**Biochemist:** A tryptophan stands out in the binding site of this target, a helix-turn-helix protein from Sphingobacterium.

The target reads: MIMENLITDEAKRFKAFRLAENLTQEELGEALGKTKSWINKVENGSRRITLTEVSILRKKFDMSYEWFYEGKGKRVESGKDENLLTVTTALKNEVDLLKQKVEKQDQIIKKLVRDFYAKD

The starting minibinder, 93 residues long, reads: HFTAREQRLIDDYIALPAFLQAIWDALAAGADPDILIDLITQVEQGANALTRNLVAYYGLPPDPEAREVDPDDDDELTDSDKELLRRRFGGPN

The two are predicted to dock like this:
């Protein structure tokens, strides 16, 4: 049985990074403060890795932001060679995604509570 | 009407977009990326906690556990969460 999954380039590079560092999913989980299951979900594309975890990989393992997000350059790069445009673009994307999540949650809660109290 | 505690939780959710706009403005002003990552992380954790606290407040005692044991937990309202809120406010009182 083969199931087609949406595998992002980020999911592939996340797994490639773990394997290149000779880490098990459990060991990488410990480094990120996450479970093996969480790691597995990122690698198979069912969970998105956020800039929070990516920044831990950058700080602990010198993973390049440009390599991770764009697939360009070396997998491991010192902070001095950091591409500021890549980091800024990733930050803007994270803020936008979080804004969308918060707006969705806020709209759902407002509707449920408002509909509920309007009936009283 | 909402209790004062209920109104506070709802007001906190209504205010989240303003906090996110402030982070966006700081990013545009060139604030330190590491500081911005930390702030974004805190706002995300706070938003998720407020969602869980609202569900817990209306379905469980107002002392929710801060630690989630399920590493796969979803930050979105589930159908179970929505049903809990409906039962809390739909019952005769």
């Amino acid at each position: 049985m083969i199931m087609e999954n949406l595998i992002t380039d980020e999911a592939k590079r996340f797994k490639a990074f773990r394997l290149a560092e000779n880490l098990t999913q459990e060991e990488l989980g410990e480094a990120l403060g996450k479970t093996k299951s969480w790691i597995n979900k990122v690698e198979n594309g069912s969970r998105r890795i956020t800039l929070t975890e990516v920044s831990i990989l950058r700080k602990k393992f010198d993973m390049s932001y440009e390599w991770f997000y764009e697939g360009k350059g070396k997998r491991v790069e010192s902070g001095k060679d950091e591409n500021l445009l890549t980091v800024t673009t990733a930050l803007k994307n994270e803020v936008d995604l979080l804004k969308q999540k918060v707006e969705k949650q806020d709209q759902i809660i407002k509707k449920l509570v408002r509909d509920f109290y309007a009936k009283d | 009407h909402f209790t004062a505690r209920e109104q506070r939780l709802i007001d906190d959710y209504i205010a989240l977009p303003a906090f996110l706009q402030a982070i966006w403005d700081a990013l545009a002003a060139g604030a330190d990326p590491d500081i911005l990552i930390d702030l974004i992380t805190q706002v995300e954790q706070g938003a998720n906690a407020l969602t869980r606290n609202l569900v817990a407040y209306y379905g469980l005692p107002p002392d929710p556990e801060a630690r989630e044991v399920d590493p796969d937990d979803d930050d979105e309202l589930t159908d179970s969460d929505k049903e809990l809120l409906r039962r809390r406010f739909g019952g005769p009182n």

How are its mutants judged?

**Structural biologist:** Every structure and every rise or fall in binding is computed, with no measurement to confirm it. Each mutant carries swaps in the binder and is compared with the parent sequence, the best design so far.

**Biochemist:** What about threonine 51 to glutamine with phenylalanine 89 to valine?

**Structural biologist:** Thr51 in helix 2 grazes the target's Gln105, while Phe89 in helix 3 has no stable partner. Predicted affinity is about the same. The binder shifts and its Gln51 hydrogen-bonds to that glutamine, without a net benefit.

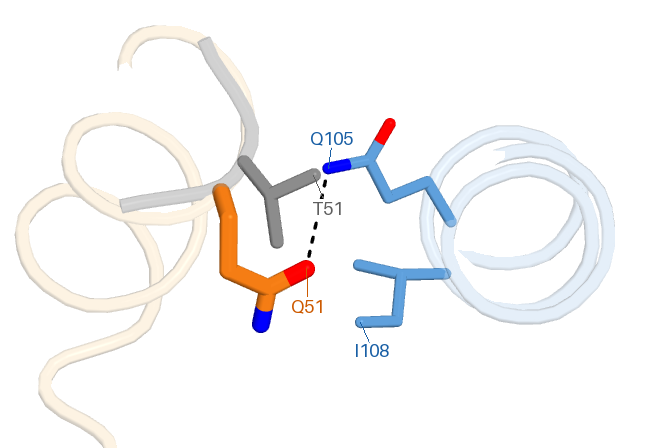
Threonine 51 to glutamine near target Gln105 and Ile108, poses overlaid, with the old side chain gray, the new orange and target residues blue. Each close-up shows one of several predicted models, with close polar atoms joined by dashes; only those that persist from model to model count as bonds in the text.

**Biochemist:** And histidine 1 to phenylalanine with arginine 86 to histidine?

**Structural biologist:** Neither the terminal His1 nor Arg86 in helix 3 holds a contact. The pair is predicted to be tolerated. In a shifted pose, Phe1 brushes target Phe116 and binder Tyr13 hydrogen-bonds to target Asp106, but the parent sequence stays.

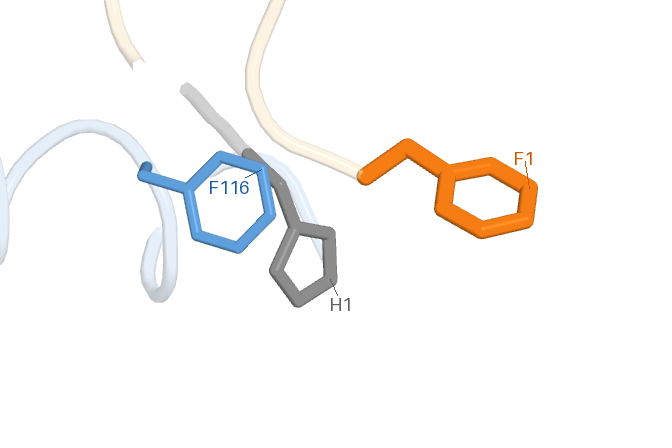
Histidine 1 to phenylalanine beside target Phe116, poses overlaid.

**Biochemist:** What does isoleucine 40 to valine do?

**Structural biologist:** Ile40 in helix 2 rests against target Val95. Computed binding holds level. Valine leans on target Glu94 instead, so the extra methyl group seems dispensable.

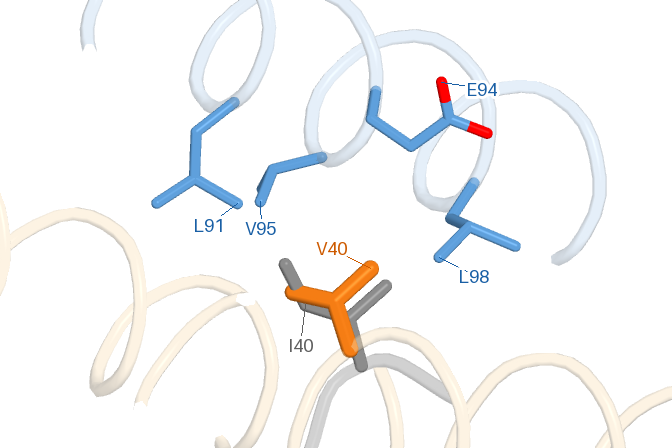
Isoleucine 40 to valine among target Leu91, Glu94, Val95 and Leu98.

**Biochemist:** Aspartate 75 to glutamate, plus arginine 87 to histidine?

**Structural biologist:** Asp75, in a loop, forms a salt bridge with target Lys101; Arg87 in helix 3 has no partner. Predicted affinity hardly moves. That bridge disappears, but one between binder Asp73 and target Arg47 may compensate.

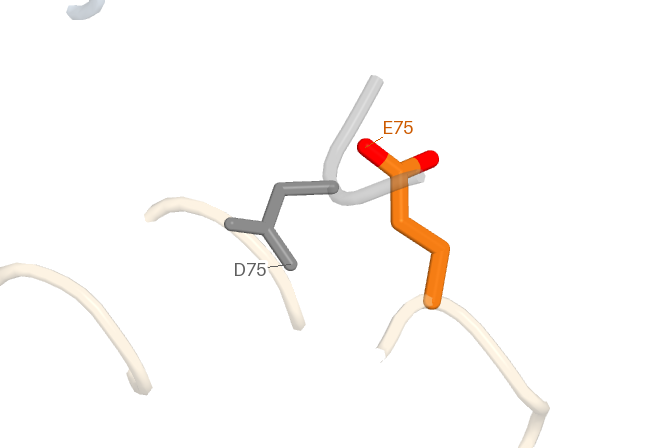
Aspartate 75 to glutamate, poses overlaid.

**Biochemist:** How about leucine 20 to lysine with isoleucine 23 to valine?

**Structural biologist:** In helix 1, Leu20 nestles against target Leu98, Lys99 and Val102, and Ile23 skims Val95. Computed binding goes down sharply, and the binder cannot be placed reliably. A charge on a greasy patch beside another lysine is the likely cause, though the swaps are not separated.

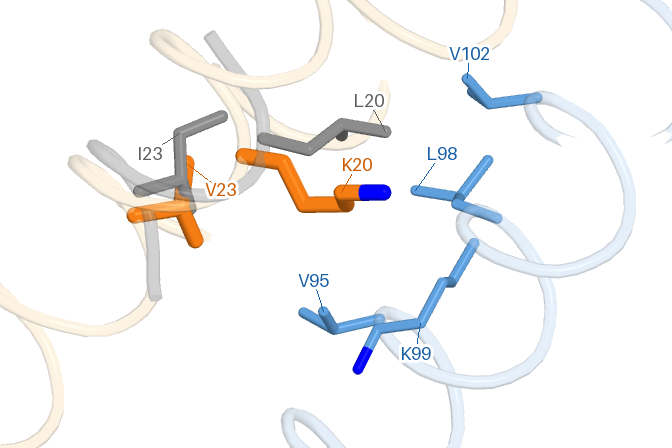
Leucine 20 to lysine and isoleucine 23 to valine, with target Val95, Leu98, Lys99 and Val102.

**Biochemist:** Tyrosine 13 to valine with phenylalanine 89 to methionine?

**Structural biologist:** Tyr13 in helix 1 lies against target Ile109, while Phe89 makes no lasting contact. The pair is predicted to diminish binding. The pose is uncertain, but valine may be too short to replace the ring.

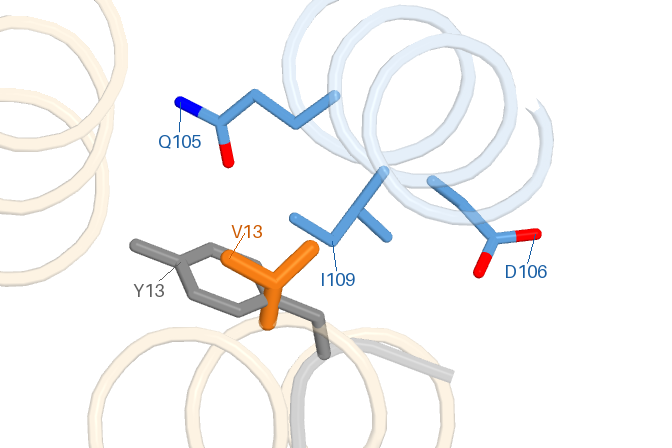
Tyrosine 13 to valine near target Gln105, Asp106 and Ile109.

**Biochemist:** And proline 17 to alanine?

**Structural biologist:** Pro17, within helix 1, just reaches target Val102. Predicted affinity is higher, and this becomes the parent sequence. Ala17 holds no contact itself, but the pose shifts: binder Phe2, Glu6 and Ile10 meet target Leu112, while binder Leu16 leaves Val102. Removing proline plausibly lets the helix settle.

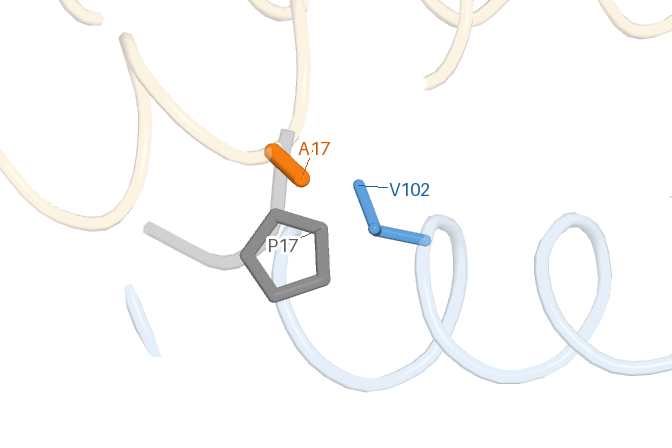
Proline 17 to alanine beside target Val102.

**Biochemist:** What follows from glutamate 6 to alanine with aspartate 74 to phenylalanine?

**Structural biologist:** Glu6 in helix 1 presses on target Leu112; the loop's Asp74 has no stable partner. Computed binding goes down. Ala6 scarcely reaches the leucine and Phe74 finds no contact, so lost packing or an exposed ring could be responsible.

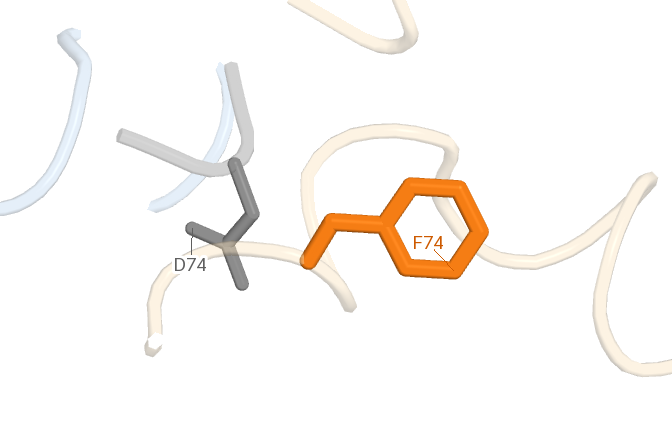
Aspartate 74 to phenylalanine, poses overlaid.

**Biochemist:** Proline 33 to histidine, with aspartate 72 to arginine?

**Structural biologist:** Pro33 in helix 2 contacts target Val87 and Leu91, and the loop's Asp72 contacts target Thr35. This mutant is predicted to be advantageous, and both swaps carry forward. Those contacts persist, and His33 adds packing and a hydrogen bond to target Thr88. That may explain the gain, although the charge reversal could contribute.

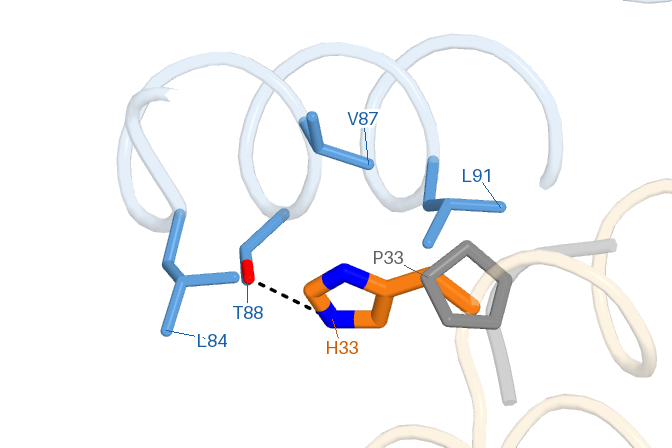
Proline 33 to histidine among target Leu84, Val87, Thr88 and Leu91.

**Biochemist:** What about threonine 41 to isoleucine?

**Structural biologist:** Thr41 in helix 2 hydrogen-bonds to target Thr52. Predicted affinity is lower. Isoleucine touches target Leu51 and Thr52 without that bond, and binder Ile37 loses target Ser55, suggesting that greasy bulk fits poorly here.

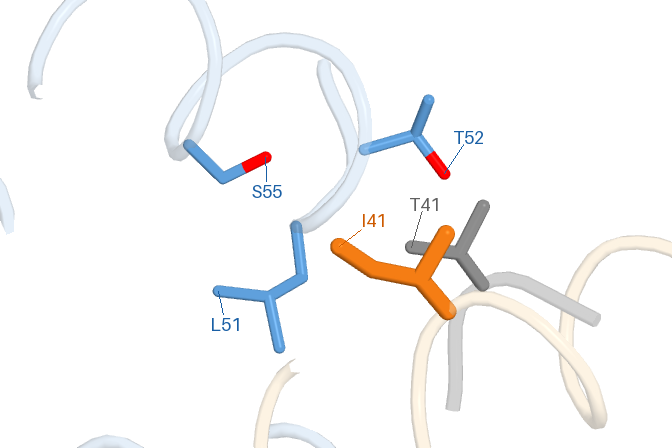
Threonine 41 to isoleucine near target Leu51, Thr52 and Ser55.

**Biochemist:** Aspartate 70 to threonine?

**Structural biologist:** This loop residue only brushes target Thr35. The swap is predicted to be tolerated. Threonine drops the contact, which probably contributes little.

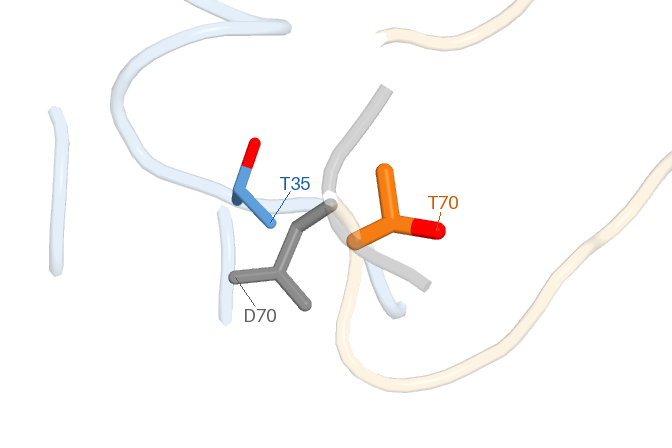
Aspartate 70 to threonine near target Thr35, poses overlaid.

**Biochemist:** And alanine 17 to methionine with tyrosine 57 to alanine?

**Structural biologist:** Ala17 now grazes target Val102, and Tyr57 in helix 2 covers target Leu112. Predicted affinity is far lower. Met17 still only grazes, Ala57 loses the leucine, and binder Trp24 loses target Lys99. The missing ring is the likelier culprit, though methionine is not cleared.

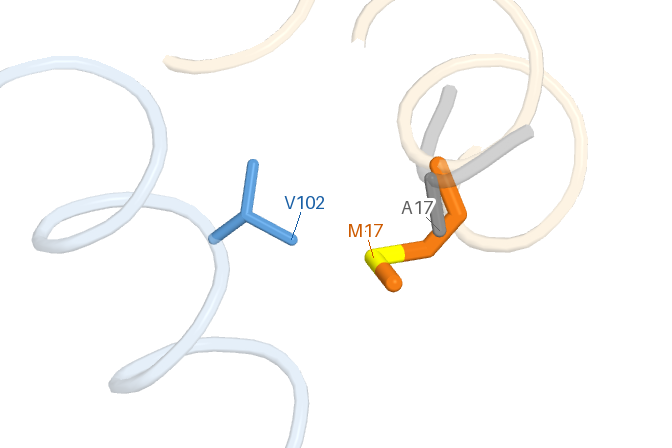
Alanine 17 to methionine beside target Val102.

**Biochemist:** How does leucine 54 to tryptophan fare?

**Structural biologist:** Leu54 in helix 2 fits against target Gln105 and Ile108. Computed binding goes down steeply. Tryptophan reaches target Ile109 and Val113 instead, and the binder moves, losing its Phe2 contacts with Leu112 and Phe116 and its Tyr13 bond to Asp106. The ring seems too large.

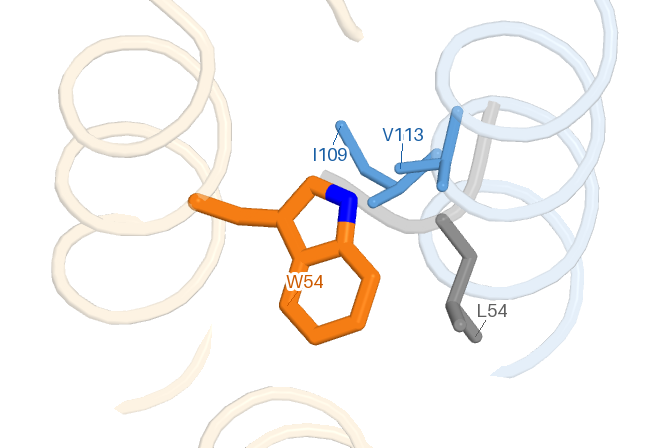
Leucine 54 to tryptophan with target Ile109 and Val113, poses overlaid.

**Biochemist:** Threonine 41 to glutamine, plus glutamate 68 to tyrosine?

**Structural biologist:** Thr41 has its hydrogen bond to target Thr52; the loop's Glu68 is unengaged. Predicted affinity is essentially unchanged. Gln41 keeps the packing without the bond, and Tyr68 stays unengaged. Given the isoleucine result, polarity at 41 may matter more than that particular bond.

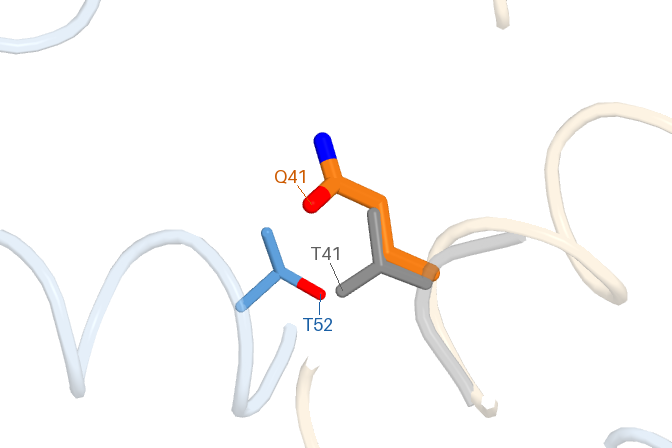
Threonine 41 to glutamine beside target Thr52.

**Biochemist:** What about glutamate 6 to tryptophan with leucine 27 to valine?

**Structural biologist:** At opposite ends of helix 1, Glu6 meets target Leu112, and Leu27 meets target Leu91 and Lys92. The pair is predicted to diminish binding greatly. No trustworthy pose emerges, so crowding at 6 and lost reach at 27 remain guesses.

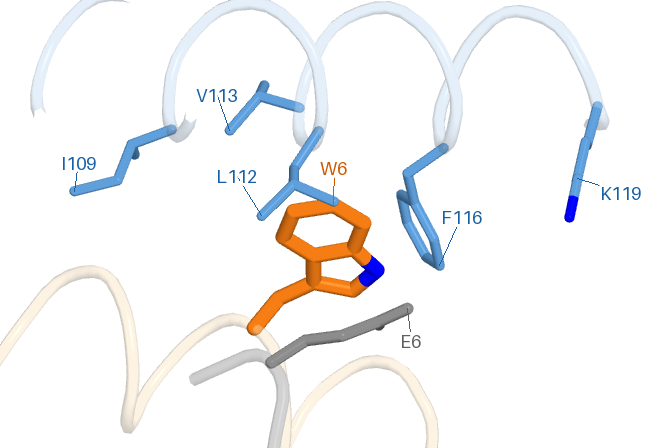
Glutamate 6 to tryptophan near target Ile109, Leu112, Val113 and Phe116.

**Biochemist:** Glutamate 65 to glutamine with arginine 72 to alanine?

**Structural biologist:** Of these loop residues, only Arg72 touches the target, at Thr35. Computed binding stays about level. Ala72 moves to target Lys34, while binder Asp70 and Asp73 engage target Thr35 and Arg47, suggesting an adaptable loop.

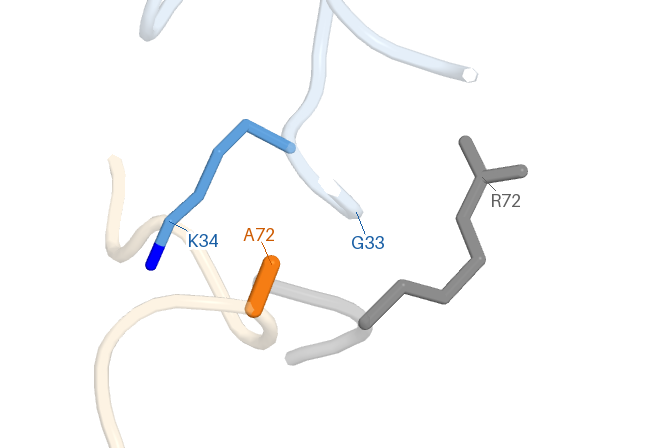
Arginine 72 to alanine near target Gly33 and Lys34, poses overlaid.

**Biochemist:** And alanine 17 to glycine with isoleucine 23 to serine?

**Structural biologist:** These helix 1 residues lightly touch target Val102 and Val95, respectively. The mutant is predicted to be damaging. Both contacts vanish, and glycine and serine may also weaken the helix.

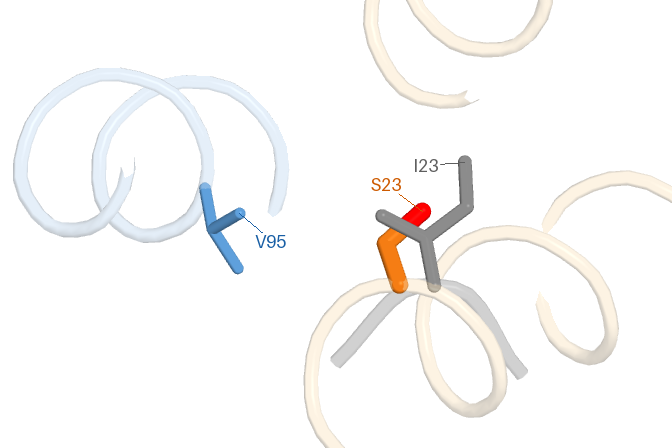
Isoleucine 23 to serine beside target Val95.

**Biochemist:** Isoleucine 23 to threonine with isoleucine 40 to valine?

**Structural biologist:** Ile23 skims target Val95, while Ile40 presses on target Glu94 and Val95. Together the swaps are predicted to boost binding greatly, giving a new parent sequence. Both smaller residues touch only lightly, but binder Leu27 gains target Val95, binder His33 gains Leu84, and binder Glu44 trades Leu98 for a hydrogen bond to Thr50. Trimming may help the helices seat. The valine alone changes little in the starting design, so credit could belong to threonine or to the combination.

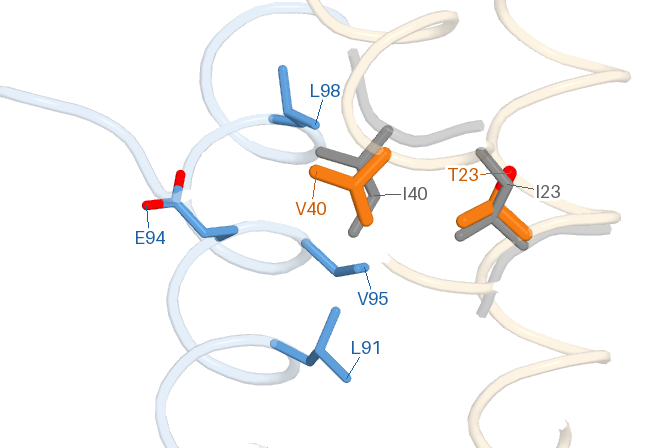
Isoleucine 40 to valine and isoleucine 23 to threonine, with target Leu91, Glu94, Val95 and Leu98.

**Biochemist:** What does leucine 16 to isoleucine do?

**Structural biologist:** Leu16 in helix 1 is back against target Val102. Predicted affinity is similar, so leucine stays. Isoleucine makes lighter contact and binder His33 loses its packing on target Thr88, apparently at little cost.

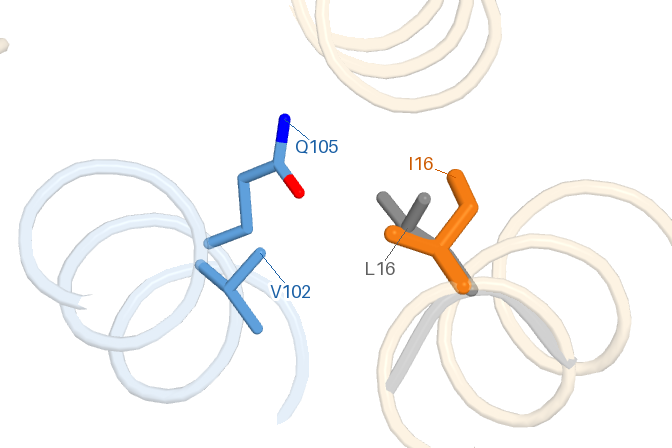
Leucine 16 to isoleucine near target Val102 and Gln105.

**Biochemist:** Which design ranks best overall?

**Structural biologist:** The one carrying Ala17, Thr23, His33, Val40 and Arg72, with a confidently modelled interface and far higher predicted affinity than the start.

It reads: HFTAREQRLIDDYIALAAFLQATWDALAAGADHDILIDLVTQVEQGANALTRNLVAYYGLPPDPEAREVDPRDDDELTDSDKELLRRRFGGPN

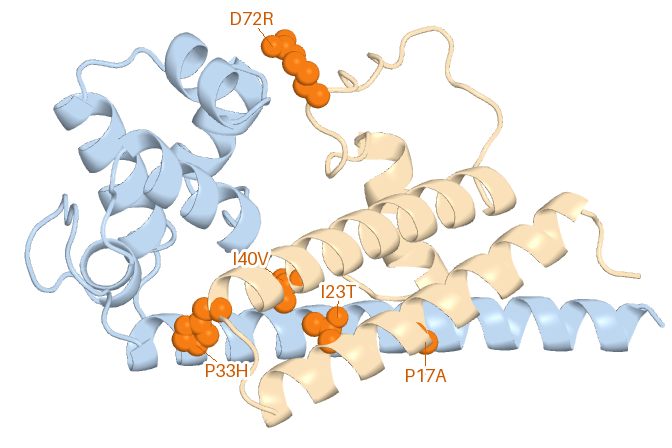
The whole complex, target pale blue and binder pale orange, with side chains that differ from the start as orange spheres.

**Biochemist:** So what does this target want from a binder?

**Structural biologist:** The predictions favor hydrophobic cover along the target's helix from Leu84 to Phe116. The binder supplies leucines at 20, 27 and 54 and aromatic rings at 2, 13, 24 and 57. Polar partners complete the fit: binder His33 for target Thr88, the Tyr13 hydroxyl for target Asp106, and binder Thr41 and Glu44 around target Thr50 and Thr52. The binder's acidic loop, 73 to 76, meets target Lys34, Trp38, Lys41 and Arg47.

They also favor helix-friendly alanine at binder position 17, and threonine at 23 paired with valine at 40. They disfavor tryptophan at 54, isoleucine at 41 and proline at 17. Less certainly, because those swaps come in pairs, they argue against lysine at 20, glycine at 17, alanine or tryptophan at 6, and shorter side chains at 13, 27 or 57.